Side-chain replacements in a nanobody against a Nematocera SCP2 domain-containing protein

The target, an SCP2 domain-containing protein from Nematocera: MSFKSDAIIEKIKVRLTKIDPNNRQVEHVYKFNITVGGKVAKTWVLDLKNVKVFEGDSPDVECSVTVSDEDFFAMGSGTLSTKDALAQDKIDVDGNLELVGKLAPFVSSL

The starting nanobody: QVQLVETGGGLVQAGGSLRLSCAASGNTSSIDIMGWYRQAPGKQRELVAAIARLGVADYADSVQGRFTISRDNAKNAVYLQMNSLTPEDTAVYFCNAIRGISYRGGGSDDYWGQGTQVTVSS

In silico complex, binder last:
């Protein structure tokens, strides 16, 4: 199965190589459940404490976001803001919602 | 172990072009990112361009629009097309590969080539 979100994960991987360990803006662990047709088809962990992104799960996840493949792609491409995604119910957040806000600068710079 | 071999460096006049090539050999599975760094005399090594497995790339501001990174996964190779060169691009260019940035539980491993000299004369 081809996921549009995979292109965004690629952008994240490249961005992770540019993180300055002495000037971190976000140091939290996020999970993204990517849906296709309303069902979770792929799950990613973005671990900004250890500067990694990988498919699967982690006991260290502080915030889980469920989002469609199309909307994840739109957010990573800059055509859908985190604020609009929340307002339009395009993401479902489990855990500390404040952490979604803290991730917005990272996403907008992709 | 991963070994990286760069080719394509040399002397070129300002406004000219060069194409760098780098081939990876050895245990090349799980290489996530390939890229090019450069180091001019008296300066720190800096990122020029990086590219992930599916072809998404990013560039230093100073080379955006002039340089193009590309990758051939079947050959485990990365290329840098450098156009509109200026004397400020003079440096040793190093090929880089990063394994494990997307690998759960392990650290990332960086591999570096020996470098190839690019000299841009005015």
């Amino acid at each position: 199965m081809s996921f549009k979100s995979d292109a965004i994960i690629e952008k994240i991987k490249v961005r992770l190589t540019k993180i300055d360990p002495n000037n971190r803006q976000v140091e939290h662990v996020y999970k993204f459940n990517i849906t296709v047709g309303g069902k979770v088809a792929k799950t990613w962990v973005l671990d900004l404490k250890n500067v990694k992104v990988f498919e699967g799960d982690s006991p260290d996840v502080e915030c889980s976001v469920t989002v469609s493949d199309e909307d994840f792609f739109a957010m990573g491409s800059g055509t859908l803001s985190t604020k609009d995604a929340l307002a339009q119910d395009k993401i479902d957040v489990d855990g500390n919602l404040e952490l979604v806000g803290k991730l917005a600068p990272f996403v907008s710079s992709l | 172990q991963v070994q990286l071999v760069e080719t394509g460096g040399g002397l070129v006049q300002a406004g000219g072009s060069l194409r760098l090539s780098c081939a990876a050999s050895g245990n090349t599975s799980s290489i996530d990112i390939m890229g090019w760094y450069r180091q001019a005399p008296g300066k720190q090594r800096e990122l020029v361009a990086a590219i992930a497995r599916l072809g998404v790339a990013d560039y230093a501001d100073s080379v955006q629009g002039r340089f193009t990174i590309s990758r051939d996964n079947a050959k485990n190779a990365v290329y840098l097309q450098m156009n509109s060169l200026t004397p400020e691009d003079t440096a040793v260019y190093f090929c880089n590969a990063i394994r494990g940035i997307s690998y759960r539980g392990g650290g990332s491993d960086d591999y570096w080539g020996q470098g190839t000299q690019v000299t841009v004369s005015s």

The site comprised a target helix carrying Glu10, Lys13, Val14, Thr17 and Lys18, and a strand running from Val51 to Phe54. The nanobody's CDR1 and CDR2 loops met the helix, while CDR3 reached the strand. Numbering is sequential along each chain, not by an antibody scheme.

Every structure and outcome here came from a computer prediction of the interface, not from measurement. Each variant was made from, and compared with, the best design so far, the working design. Replacements were always in the nanobody.

1. Lysine in place of Ala52, with aspartate in place of Ser102, gave a large predicted loss. Ala52 had rested against target Glu10, while Ser102 only grazed the target. The variant could not be placed reliably. Lysine may have been too long for that spot despite its complementary charge, though the aspartate could also have contributed.

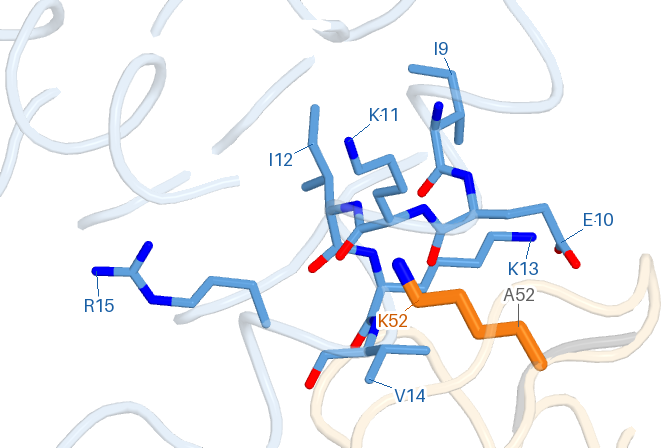
Lysine in place of Ala52 near target Glu10 and Val14, overlaid on the earlier pose, with the old side chain gray, the new one orange and target residues blue. Throughout, dashed lines are the polar contacts of just the one model drawn; only those that persist from model to model count as bonds in the text.

2. Tyrosine in place of Ala52, glycine in place of Ile98 and asparagine in place of Gly106 made a far poorer predicted binder. No dependable arrangement emerged. Ile98 had only brushed target Thr17 and Gly106 had no stable contact, so crowding at position 52 was again plausible.

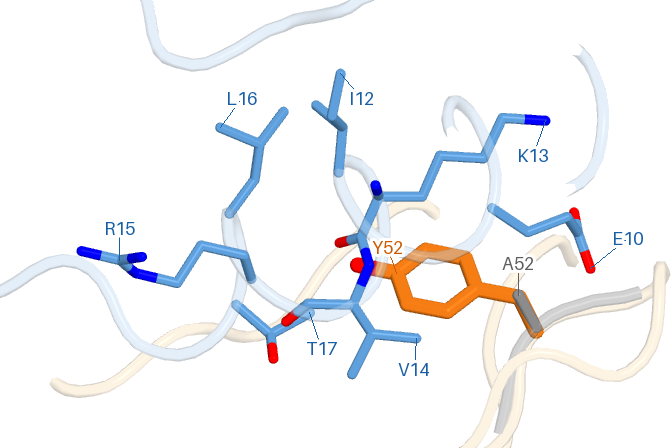
Tyrosine in place of Ala52, overlaid on the earlier pose near target Glu10, Lys13 and Val14.

3. With valine in place of Ile33, threonine in place of Ser102 and arginine in place of Gly106, predicted affinity was higher. Ile33 had touched target Lys13, Val14 and Thr17; valine kept only Lys13, while nanobody Ala50 now reached Val14. Thr102 skimmed the strand and Arg106 found no regular partner. The shorter valine may have let the helix settle differently, but all three changed together, and all entered the working design.

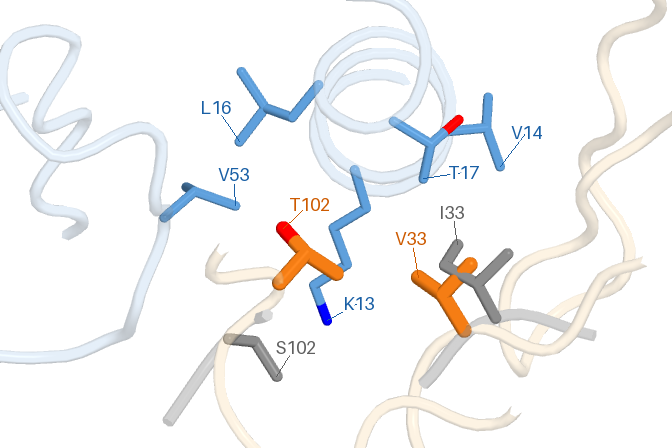
Valine in place of Ile33 and threonine in place of Ser102, with target Lys13, Val14, Thr17 and Val53.

4. Histidine in place of Arg104 left predicted affinity about the same. It kept the contact with target Thr17 and gave up Val51, suggesting that the latter contributed little here. Arginine stayed.

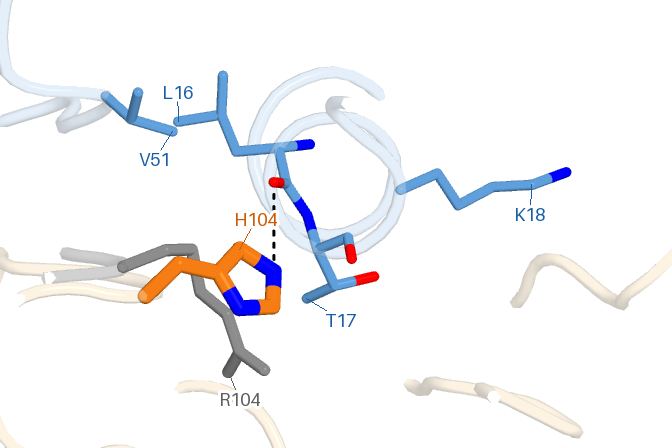
Histidine in place of Arg104, with target Thr17 and Val51.

5. Tryptophan in place of Ala57 was predicted to weaken binding greatly. The alanine had made no consistent contact, the tryptophan hardly reached target Val14, and neighbouring nanobody Asp58 lost its packing against Val14. The bulky ring may have disturbed CDR2, but these small changes did not explain so large an effect.

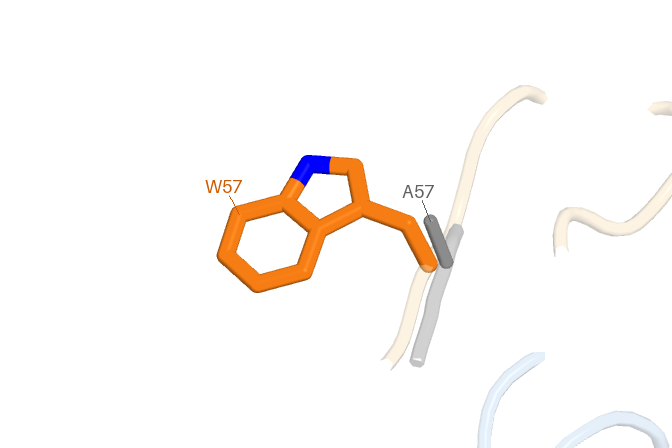
Tryptophan in place of Ala57, with no target residue near enough to draw.

6. Aspartate in place of Val56, tyrosine in place of Asp58 and asparagine in place of Ile98 made the modelled interaction much weaker, with no trustworthy placement. Val56 had lain against target Glu10 and Lys11, and Asp58 had formed salt bridges with target Arg15 and Lys18. Putting a negative charge beside Glu10 and removing those bridges were both plausible costs.

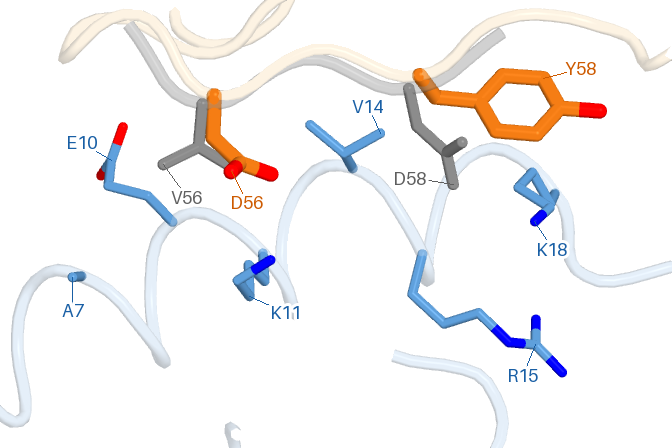
Aspartate in place of Val56 and tyrosine in place of Asp58, with target Glu10, Lys11, Arg15 and Lys18.

7. Proline in place of Ile101 brought a predicted gain. Isoleucine had leaned on target Lys52 and Phe54; proline kept Phe54 and restored the starting design's backbone hydrogen bond with target Val53. Nanobody Val33 and Ile98 closed onto target Thr17, and Thr102 onto Lys52, although some contacts with target Val14 and Lys18 disappeared. Proline restricts the backbone and may have held CDR3 in a shape suited to the strand. It joined the working design.

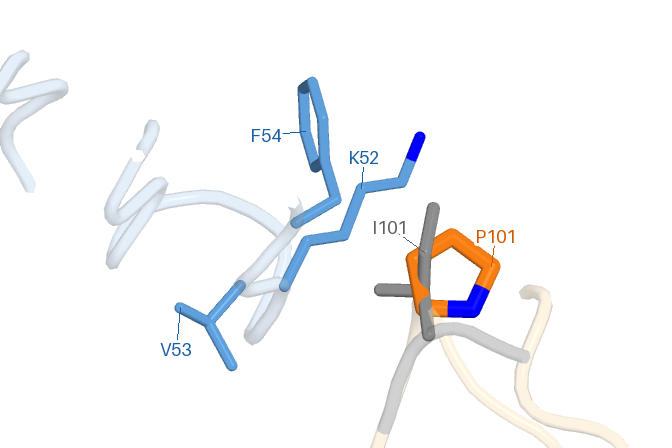
Proline in place of Ile101, with target Lys52, Val53 and Phe54.

8. With isoleucine in place of Asp32, alanine in place of Asp58 and leucine in place of Pro101, predicted affinity was far lower. The aspartates had formed salt bridges with target Lys13 and Lys18, respectively, and proline had paired with the strand. No reliable complex emerged, perhaps because several anchors went at once.

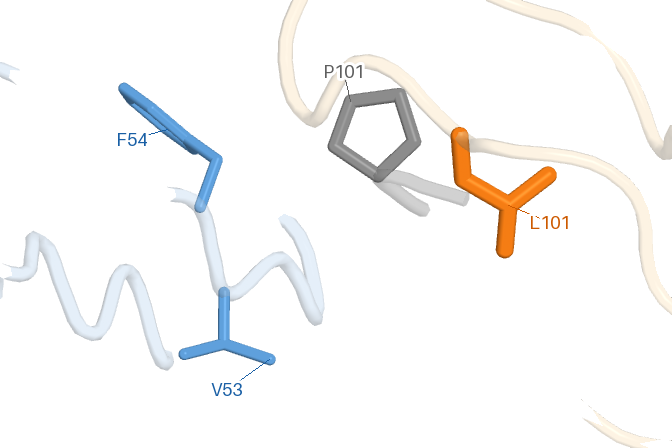
Leucine in place of Pro101, overlaid on the earlier pose near target Val53 and Phe54.

9. Threonine in place of Ala52, arginine in place of Val56 and leucine in place of Tyr103 produced a large predicted loss. Tyr103 had nestled among target Lys13, Leu16, Thr17 and Val53, its backbone bonded to Val51. The variant's position was uncertain; either losing that ring or adding bulk around target Glu10 could have been responsible.

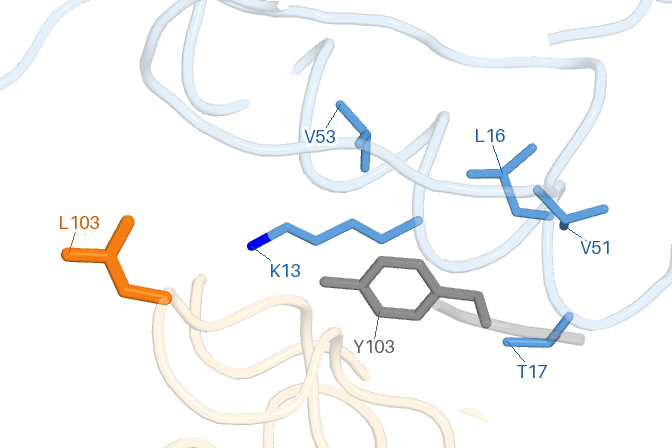
Leucine in place of Tyr103, overlaid on the earlier pose near target Lys13, Leu16, Thr17 and Val53.

10. Glutamine in place of both Ile98 and Thr102, with phenylalanine in place of Tyr103, made a poorer predicted binder. Position 98 now only grazed target Thr17, positions 102 and 103 lost their stable contacts, and Pro101 lost its bond to target Val53. CDR3 appeared to have lifted away, but no single replacement could be blamed.

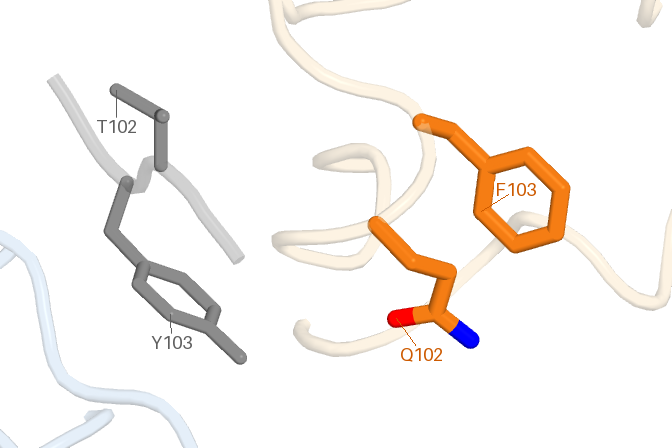
Phenylalanine in place of Tyr103 and glutamine in place of Thr102, with the old binder overlaid on the new pose and no target residue near enough to draw.

11. The variant with tyrosine in place of Gly55 and glycine in place of Pro101 had lower predicted affinity. Position 55 kept its backbone hydrogen bond to target Glu10, but Gly101 lost the bond to target Val53 and scarcely met Phe54. Packing against target Thr17 and Lys52 also diminished. This was consistent with an overly flexible CDR3, without ruling out a cost from the tyrosine.

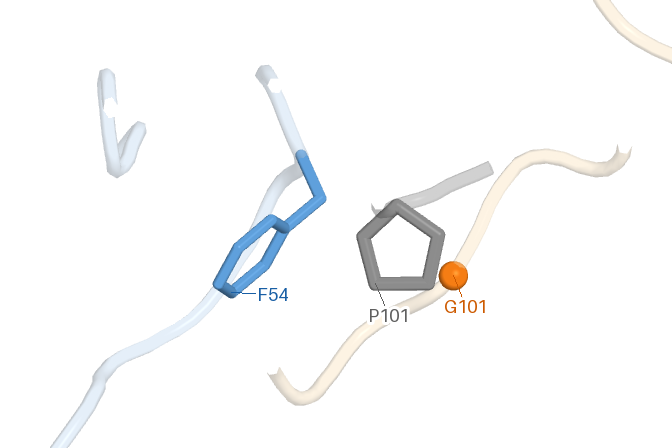
Glycine in place of Pro101 near target Phe54, with the old binder overlaid on the new pose.

12. Glycine in place of Ser30 and phenylalanine in place of Tyr103 were predicted to strengthen binding. Phenylalanine kept all the tyrosine's contacts, and position 30 had no lasting contact either way, so the contacts did not explain the gain. The tyrosine's hydroxyl seemed dispensable, which cast suspicion on the glutamines in variant 10. Both replacements entered the working design.

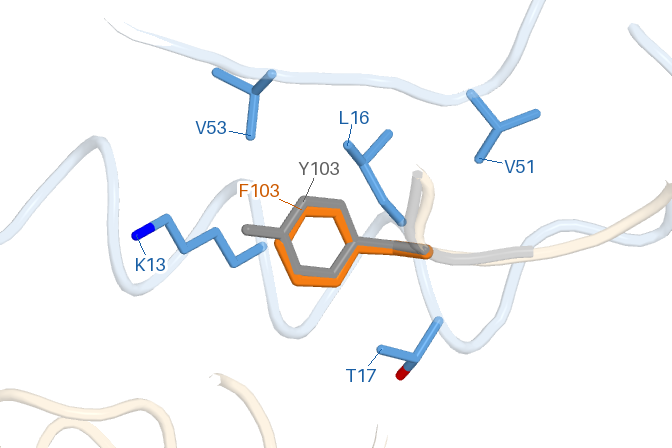
Phenylalanine in place of Tyr103, with target Lys13, Leu16, Thr17, Val51 and Val53.

13. With leucine in place of Phe103, the modelled interaction got weaker. Packing against target Lys13, Leu16, Thr17 and Val53 vanished, and the backbone bond to Val51 gave way to a faint touch. This lone replacement suggested that hydrophobicity was not enough: spanning helix and strand seemed to take a broad, flat ring.

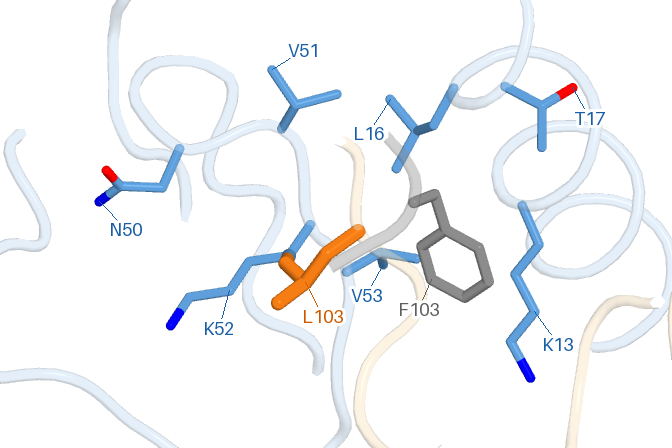
Leucine in place of Phe103, with target Lys13, Leu16, Thr17, Val51 and Val53.

14. Serine in place of Asp32 and aspartate in place of Arg106 led to a predicted loss. Serine removed a like charge near target Glu10, but traded the salt bridge with target Lys13 for a hydrogen bond. Nanobody Gly55 and Val56 also lost their backbone bonds to Glu10. The bridge may have outweighed the repulsion, although the charge reversal at 106 could have mattered even without a stable contact.

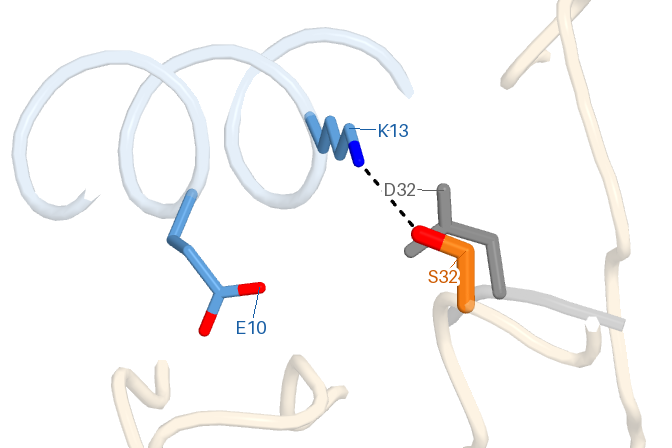
Serine in place of Asp32, with target Glu10 and Lys13.

15. Valine in place of Leu54 and tyrosine in place of Pro101 yielded a much poorer predicted binder. They still touched target Glu10 and Phe54, respectively, but both positions lost their backbone hydrogen bonds. The nanobody shifted, giving up Ala52's packing against Glu10. New contacts with target Arg15 and Thr17 apparently did not compensate.

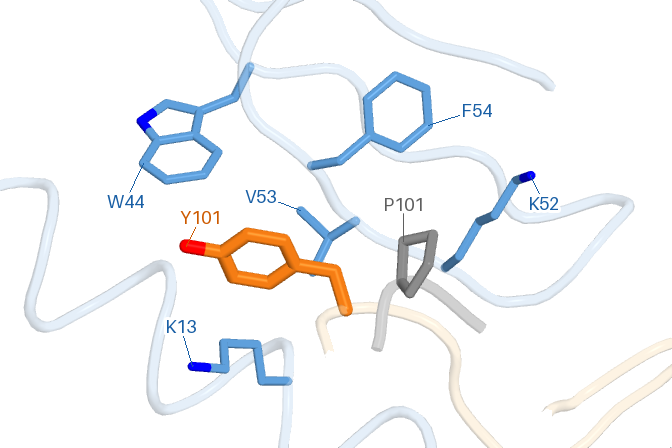
Tyrosine in place of Pro101, with target Trp44, Lys52, Val53 and Phe54.

16. Phenylalanine in place of Val33 and aspartate in place of Arg104 lowered predicted affinity sharply, leaving no credible placement. Val33 had fitted against target Lys13 and Thr17, where a ring may have been too large. Arg104 had hydrogen-bonded to the target backbone at Thr17 and Ile19, which a short, acidic side chain was unlikely to reproduce.

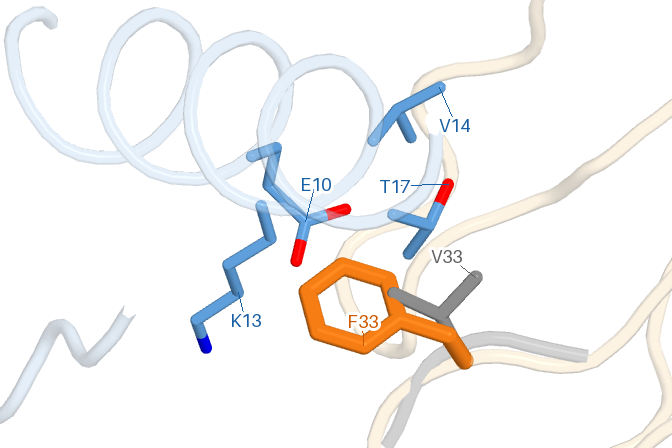
Phenylalanine in place of Val33, overlaid on the earlier pose near target Lys13, Val14 and Thr17.

The best design was variant 12, a far better predicted binder than the start. It carried the replacements Gly30, Val33, Pro101, Thr102, Phe103 and Arg106.

Its sequence: QVQLVETGGGLVQAGGSLRLSCAASGNTSGIDVMGWYRQAPGKQRELVAAIARLGVADYADSVQGRFTISRDNAKNAVYLQMNSLTPEDTAVYFCNAIRGPTFRGRGSDDYWGQGTQVTVSS

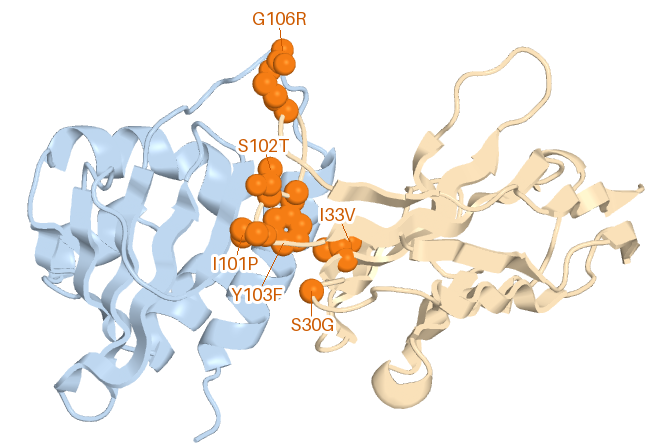
The final complex, with the target pale blue, the nanobody pale orange and side chains that differ from the start as orange spheres.

Against this target, the predictions most clearly favored two features of CDR3, each tested by a lone replacement: proline at 101, bonded through its backbone to target Val53, and an aromatic ring at 103, between helix and strand. Around them, Ile98 and Thr102 supplied packing, while position 104 tolerated histidine as well as arginine.

Along the helix, where the evidence came mostly from combined replacements, the predictions favored compact side chains at nanobody positions 33 and 52, aliphatic Leu54 and Val56 in the turn whose backbone gripped target Glu10, and aspartates at 32 and 58 facing target Lys13 and Lys18. They disfavored variants that added bulk at 33, 52 or 57, put a charge at 56, removed those salt bridges, or gave up the proline or the aromatic ring.